# Tuning a minibinder against a GNAT family acetyltransferase

The starting design is a 63-residue minibinder, two helices joined by a short loop, lying against a GNAT family acetyltransferase from Bacillales. All structures and outcomes here are computed, with each change's effect inferred from a modelled complex rather than measured.

Target sequence: MKIFHEVPNPREYLELRNCTKDEDMVKTALEHSIFSAIIRDDHSELIGMGRIIGDGGRFFQIVDVAVKPSEQDEEIKHMIMDEIMDFLRQNAPLGAEVLLMADVPSIPFYQTYGFHYTYPQSISLSKTL

Starting binder: SRRARELRERLAELERQIEVAAGKLERYIAAGNVDKAEFERLMDELIRLEQAKQKTEKELRAQ

Predicted complex (target, then binder):
């Protein structure tokens, strides 16, 4: 396994995320990443990713943390989060907000990286266009 | 197989329990409650159930 600091191409992104989004939408989204880490296996196949979007100063959001199911998937997920947290430590100003949307089963995993609920001061709301 | 049937029955029961736990959390929030510790207890129950579902689904796929 090998880690790279780059965005995946749109086709392999769609395959990893198992989604039907338009490739142009994905290309635009990936181009706006502040940081992106990917993991490839020994056959150069994409098996994990994670990226950061935001304004570079006040707000950073971790998005697209995704790992191909395998016996090594928890290890791969940790590798990705370690790279993301290292980037934030080196590049985010003190006092910046770092946010993520977690699958419910994964909440304890993210809590090991210091993430906490914002409730009761706030709660996330969403709308799909 | 008998094992696959047992796993599907467990999934169905877990899904019912998840619906109940999620409903409690929704009502707690909608009521304007702000006790962080109680919120966390409700979330922990939902996490436990969702993790059990995920594990059961993985085992069923291996059948």
């Amino acid at each position: 396994m090998k880690i790279f600091h780059e965005v995946p191409n749109p086709r392999e992104y769609l395959e990893l995320r198992n989604c039907t989004k338009d490739e142009d939408m994905v290309k635009t989204a990936l181009e706006h990443s502040i940081f992106s880490a990917i993991i490839r296996d020994d056959h150069s196949e994409l098996i994990g990713m994670g990226r950061i979007i935001g304004d570079g100063g006040r707000f950073f959001q971790i998005v697209d943390v995704a790992v191909k199911p395998s016996e090594q998937d928890e290890e791969i997920k940790h590798m990705i989060m370690d790279e993301i947290m290292d980037f934030l430590r080196q590049n985010a100003p003190l006092g910046a907000e770092v946010l993520l949307m977690a699958d419910v089963p994964s909440i304890p995993f993210y809590q090991t990286y210091g993430f906490h609920y914002t409730y009761p001061q706030s709660i996330s709301l969403s709308k799909t266009l | 197989s008998r094992r696959a049937r047992e796993l599907r029955e467990r999934l169905a029961e877990l899904e019912r329990q998840i619906e109940v736990a999620a409903g409690k959390l929704e009502r707690y929030i909608a009521a304007g409650n702000v006790d962080k510790a109680e919120f966390e207890r409700l979330m922990d129950e939902l996490i436990r159930l969702e993790q059990a579902k995920q594990k059961t689904e993985k085992e069923l796929r291996a059948q």

Around the binder's loop, Ile29, Asn33, Val34 and Lys36 meet the target's Tyr119, Pro120 and Ile123. On the binder's second helix, Phe39, Glu40 and Met43 gather around target Tyr117. Farther along, Leu46, Ile47, Glu50, Gln51 and Gln54 cover the target's helical patch of Val104, Pro105, Ile107 and Pro108.

Each mutant adds swaps to the incumbent, the best design so far, and is compared with it.

## 1. L46A, E50D and Q51K

Do these swaps send predicted binding up, down or nowhere? Far down. Binder Leu46 and Glu50 touch target Val104, and Gln51 hydrogen-bonds to the backbone of target Pro105. The mutant cannot be placed reliably, perhaps because shorter side chains and a lysine fit this patch poorly.

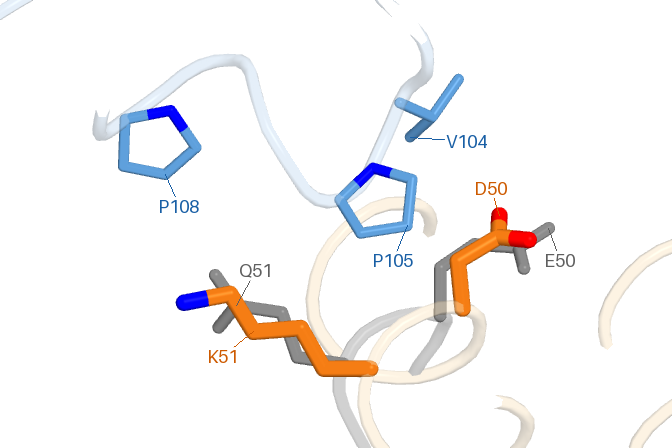
E50D and Q51K near target Val104, Pro105 and Pro108, with old side chains gray, new ones orange and target residues blue. Only one of the repeated predictions is pictured each time, with dashes for its possible hydrogen bonds; the description keeps to bonds found in a majority of the models.

## 2. I47H and Q51Y

Does this pair strengthen the modelled hold? No, it becomes much weaker. Binder Ile47 rests against target Ile107 and Pro108, nonpolar partners that may not suit histidine, while tyrosine replaces Gln51's hydrogen-bonding amide. No dependable arrangement emerges.

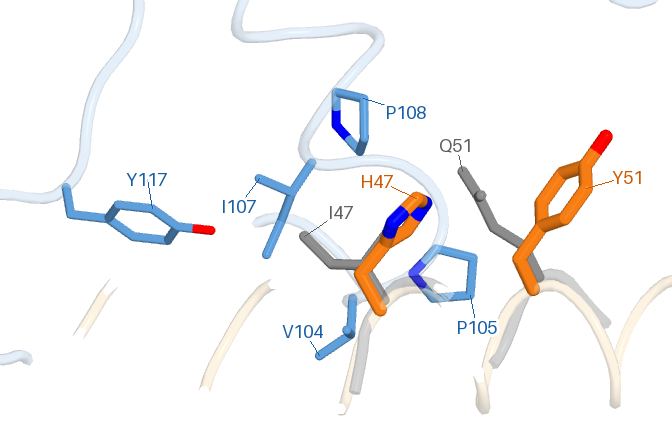
I47H and Q51Y near target Pro105, Ile107 and Pro108.

## 3. K36H and F39Y

Is the verdict tighter, looser or the same? Looser, by prediction, with an uncertain binding position. Binder Lys36 touches target Pro120, and Phe39 lies against target Tyr117 and Tyr119. The added hydroxyl may be unwelcome there, though the histidine could equally be responsible.

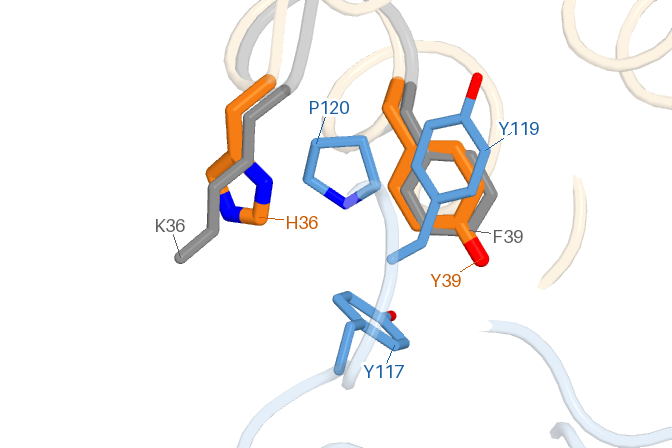
K36H and F39Y near target Tyr117, Tyr119 and Pro120.

## 4. L11I, V34T and E50S

What follows for target engagement? It is predicted to strengthen, making this the incumbent. Binder Thr34 keeps valine's contact with target Pro120, Ser50 keeps glutamate's with target Val104 and Pro105, and position 11 has no lasting contact. Removing a charge beside nonpolar residues may help, but no swap is tested alone.

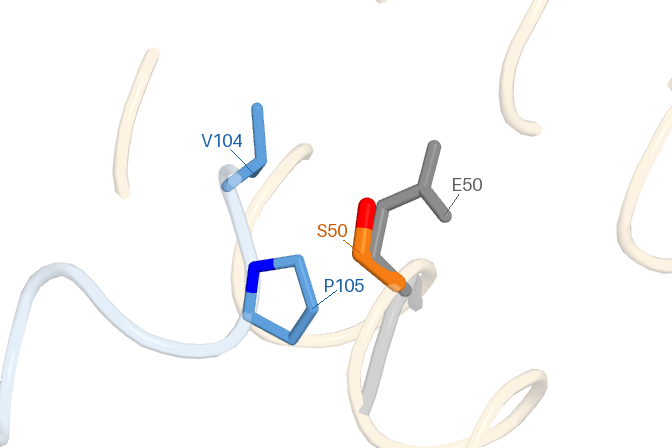
E50S beside target Val104 and Pro105.

## 5. S50N and Q51Y

Do these swaps cost anything? Yes, much of the predicted binding, along with any clear placement. Binder Ser50 and Gln51 both meet target Pro105. Two larger side chains may crowd it, and tyrosine again removes the amide that bonds to its backbone.

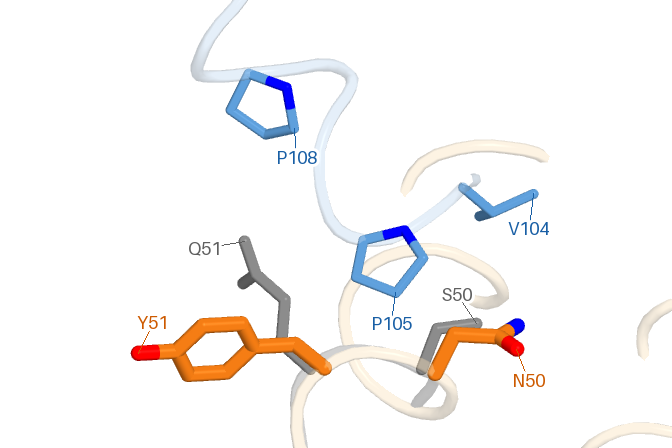
S50N and Q51Y near target Val104, Pro105 and Pro108.

## 6. M43W and L46F

Can this mutant out-bind the incumbent? No, it is predicted to fall far short. Binder Met43 leans on target Tyr117, while Leu46 now only grazes target Val104. Two bulky rings may be too much here, though the modelled complex is too uncertain to show a clash.

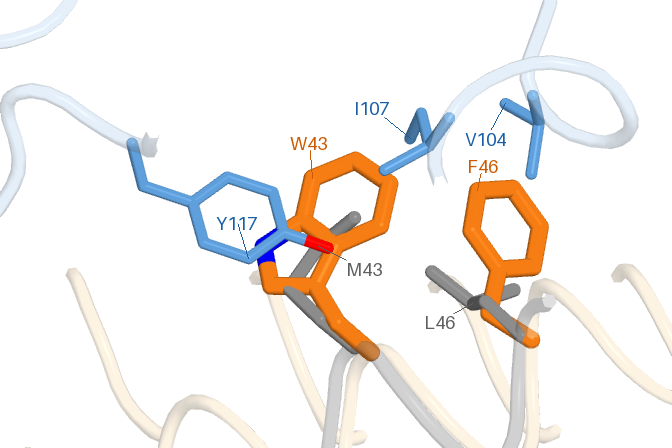
M43W and L46F near target Val104, Ile107 and Tyr117.

## 7. N33K and F39L

Which way does computed binding move? Sharply down, leaving the binder's position unresolved. Binder Asn33 makes a backbone hydrogen bond with target Tyr119, and lysine might reshape that loop. Leucine stays hydrophobic but lacks the flat ring that Phe39 offers the target's tyrosines.

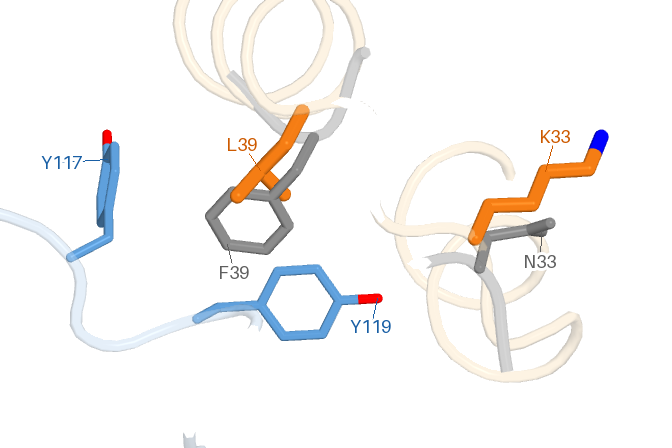
N33K and F39L near target Tyr117 and Tyr119.

## 8. I29P and Q51H

Do these swaps firm up the hold? No, it is predicted to weaken greatly, with no trustworthy placement. Binder Ile29 contacts target Tyr119 and Ile123, and proline could distort its helix. Histidine may also fail to reproduce Gln51's bond to target Pro105.

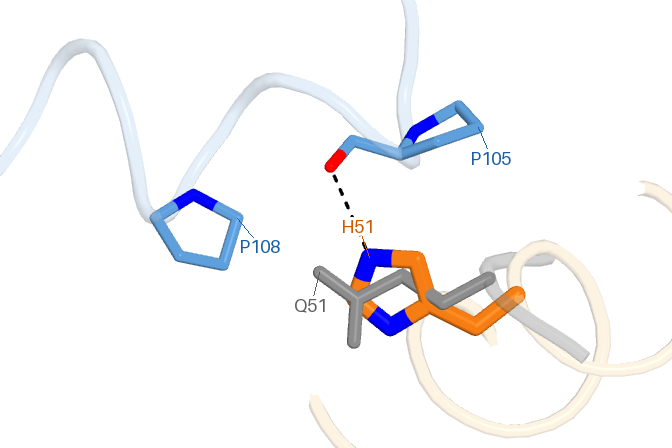
Q51H near target Pro105 and Pro108.

## 9. F39M, M43F and L46T

Tighter, looser or unchanged? Much looser in the prediction, which finds no convincing fit. The swaps rework the binder's hydrophobic stripe facing target Tyr119, Tyr117 and Val104. A ring at 43 apparently cannot compensate for losing one at 39 and making 46 smaller and more polar.

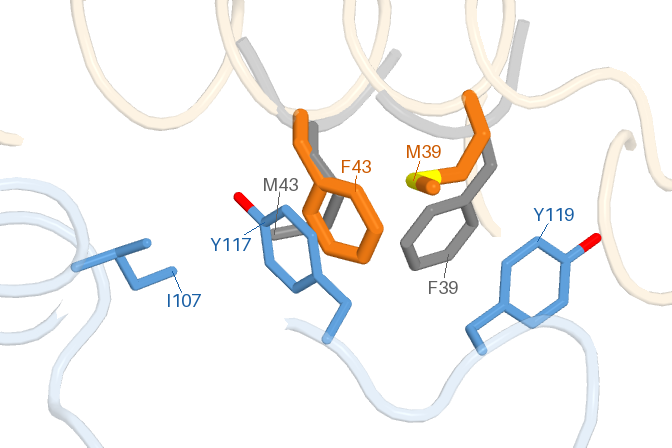
F39M and M43F near target Ile107, Tyr117 and Tyr119.

## 10. S50A and Q54N

What should this pair do to engagement? Weaken it, according to the prediction. Binder Ala50 still touches target Val104 and Pro105, and Asn54 still reaches Pro105. The lost hydroxyl or shorter amide side chain may matter, but the contacts do not say.

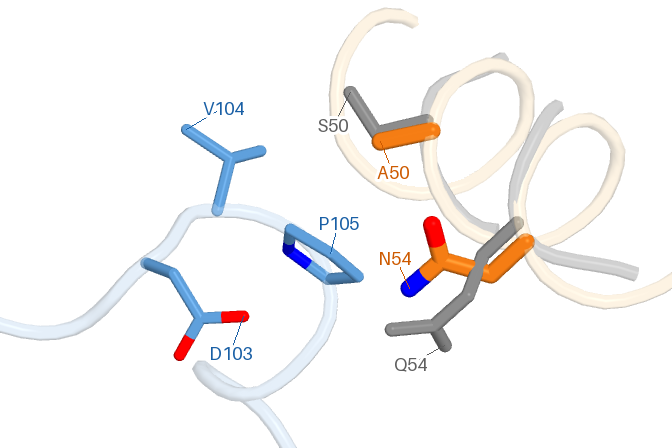
S50A and Q54N near target Asp103, Val104 and Pro105.

## 11. E26M and L49P

Is there a price for these swaps? No, predicted binding improves, and both are kept. Neither binder position touches the target consistently, before or after, so contacts cannot explain the gain. It is surprising, since proline usually strains a helix.

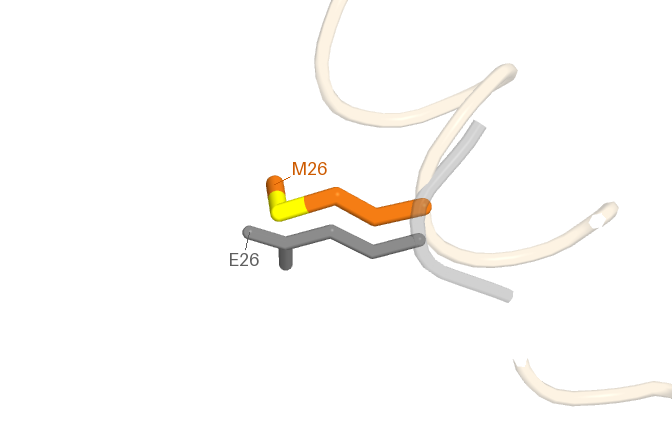
E26M, with no target residue close enough to draw.

## 12. Y28F and M43F

Can this pair beat the incumbent? No, its modelled binding falls short. Binder position 28 skims target Tyr119 with either ring. Phe43 keeps methionine's contact with target Tyr117 and adds Val104 and Ile107, so touching more of the target need not mean a better design.

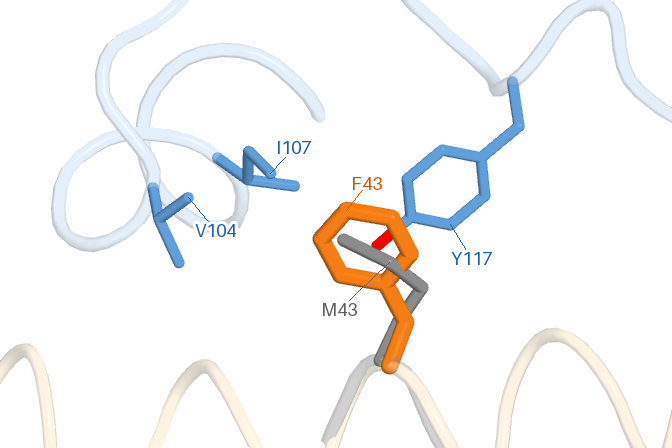
M43F among target Val104, Ile107 and Tyr117.

## 13. F39I and Q54M

Does expected binding rise, fall or stay level? It falls steeply, and the binder has no well-defined seat. Branched isoleucine may be a poor substitute for Phe39's ring against target Tyr117 and Tyr119. Methionine also removes Gln54's polar tip beside target Pro105.

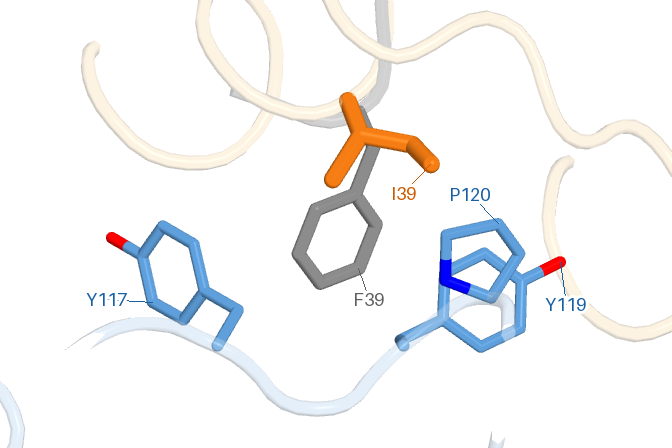
F39I near target Tyr117, Tyr119 and Pro120.

## 14. R16P and L25V

Does this mutant hold the target more strongly? Yes, by prediction, and it becomes the incumbent. Both positions lie in the binder's first helix, without persistent target contact in either version. A shift in the binder's own shape is possible, but the contacts offer no explanation.

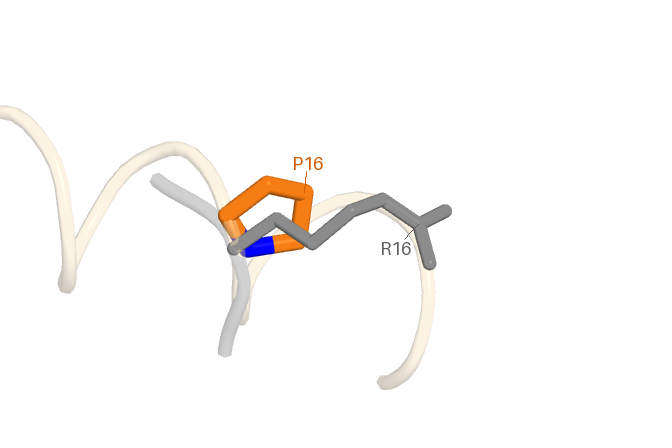
R16P, with no target residue within drawing range.

## 15. F39H and R61P

Is the modelled grip tighter, looser or alike? Far looser. Binder His39 still meets target Tyr117 and Tyr119, but with a smaller, more polar ring. Pro61 gives up arginine's faint touch on target Pro69, and binder Lys58 loses a hydrogen bond to the backbone of target Ser70, perhaps because proline disturbs the helix end.

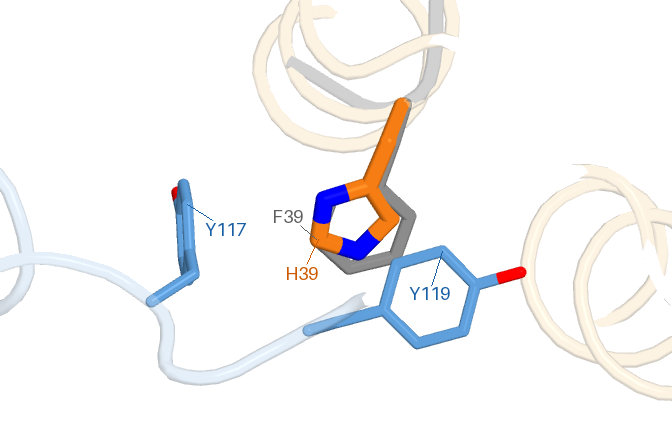
F39H beside target Tyr117 and Tyr119.

## 16. I29V and L46A

What happens to engagement here? It is predicted to weaken greatly. Binder Val29 touches target Tyr119 and also Ile123, which isoleucine misses in this incumbent. Ala46, however, only brushes target Val104, where leucine sits snugly. That thinner contact is a plausible cause, though not an isolated one.

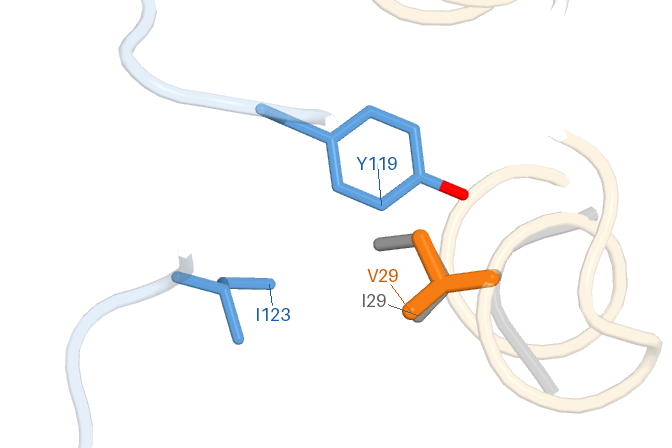
I29V beside target Tyr119 and Ile123.

## 17. F39L and I47K

Do these swaps sacrifice any binding? Yes, the predicted loss is large, and the placement becomes doubtful. Binder position 39 again loses its ring beside target Tyr117 and Tyr119. Lysine replaces Ile47 against target Ile107 and Pro108, where a charge probably finds little compensation.

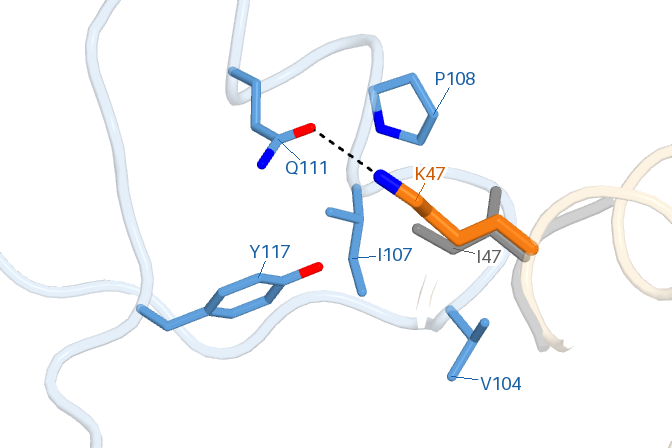
I47K near target Val104, Ile107 and Pro108.

## 18. Y28M, F39H and S50T

Can this trio outdo the incumbent? No, its computed binding trails badly. Contacts persist: binder Met28 grazes target Tyr119, His39 meets target Tyr117 and Tyr119, and Thr50 touches target Val104 and Pro105. Histidine is a suspect, since it also appears in mutant 15, but neither case isolates it.

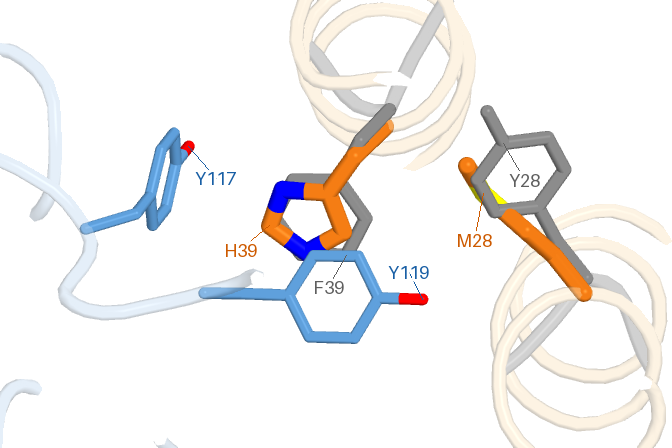
Y28M and F39H near target Tyr117 and Tyr119.

## 19. E19A and Y28S

Up, down or flat for predicted binding? Up, and both swaps are kept. Binder position 19 has no regular target contact either way, and Ser28 only skims target Tyr119, as tyrosine does. The ring seems dispensable, but the contacts leave the gain unexplained.

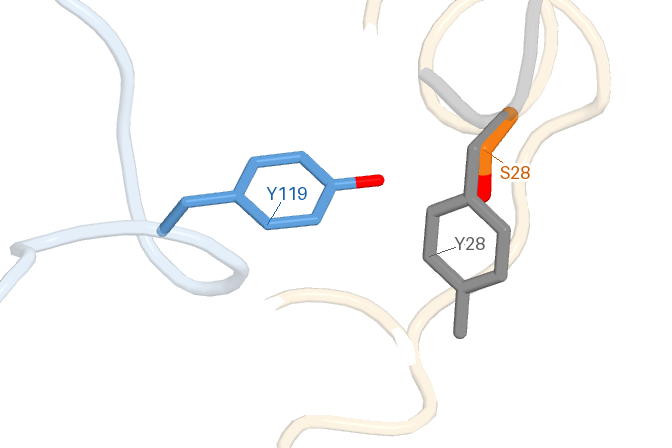
Y28S near target Tyr119.

## The resulting design

Mutant 19 is the best overall, carrying L11I, R16P, E19A, L25V, E26M, Y28S, V34T, L49P and E50S. Its modelled interface is confident, and its predicted binding is far better than the starting design's.

Final binder: SRRARELRERIAELEPQIAVAAGKVMRSIAAGNTDKAEFERLMDELIRPSQAKQKTEKELRAQ

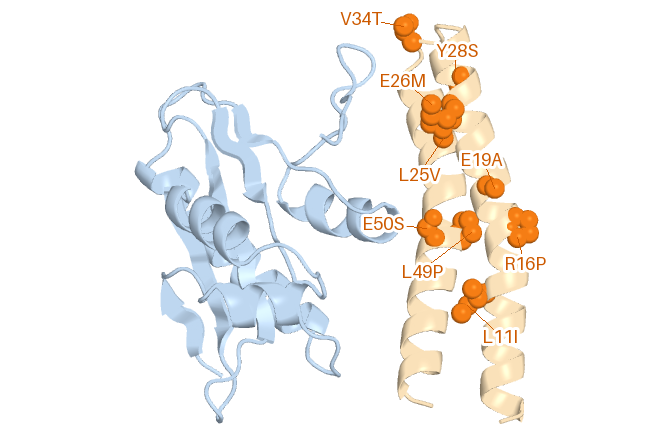
The whole final complex, with the target pale blue, the binder pale orange and side chains that differ from the start as orange spheres.

## What this target wants

The predictions favor preserving a hydrophobic stripe on the binder: Ile29 against target Tyr119 and Ile123, Phe39 against Tyr117 and Tyr119, Met43 against Tyr117, Leu46 against Val104, and Ile47 against Ile107 and Pro108. Every mutant that replaces Phe39 fares worse, suggesting that a plain aromatic ring suits the target's tyrosines.

They also favor keeping the binder's polar links: Asn33's backbone hydrogen bond with target Tyr119, and Gln51's amide at the backbone of target Pro105. In the final model, binder Lys58 bonds to the backbone of target Ser70 and forms a salt bridge with target Asp73. Binder Thr34 by target Pro120, Glu40 by Tyr117, and small Ser50 and longer Gln54 by Pro105 complete the interface.

The predictions disfavor mutants with rings at binder positions 43 or 51, a smaller or aromatic residue at 46, or a polar or charged one at 47. Because swaps always come in groups, these preferences remain inferences. Most retained swaps have little or no target contact, and the helix prolines at 16 and 49 are no general recipe. What the predictions consistently favor is leaving the hydrophobic stripe and Gln51 intact.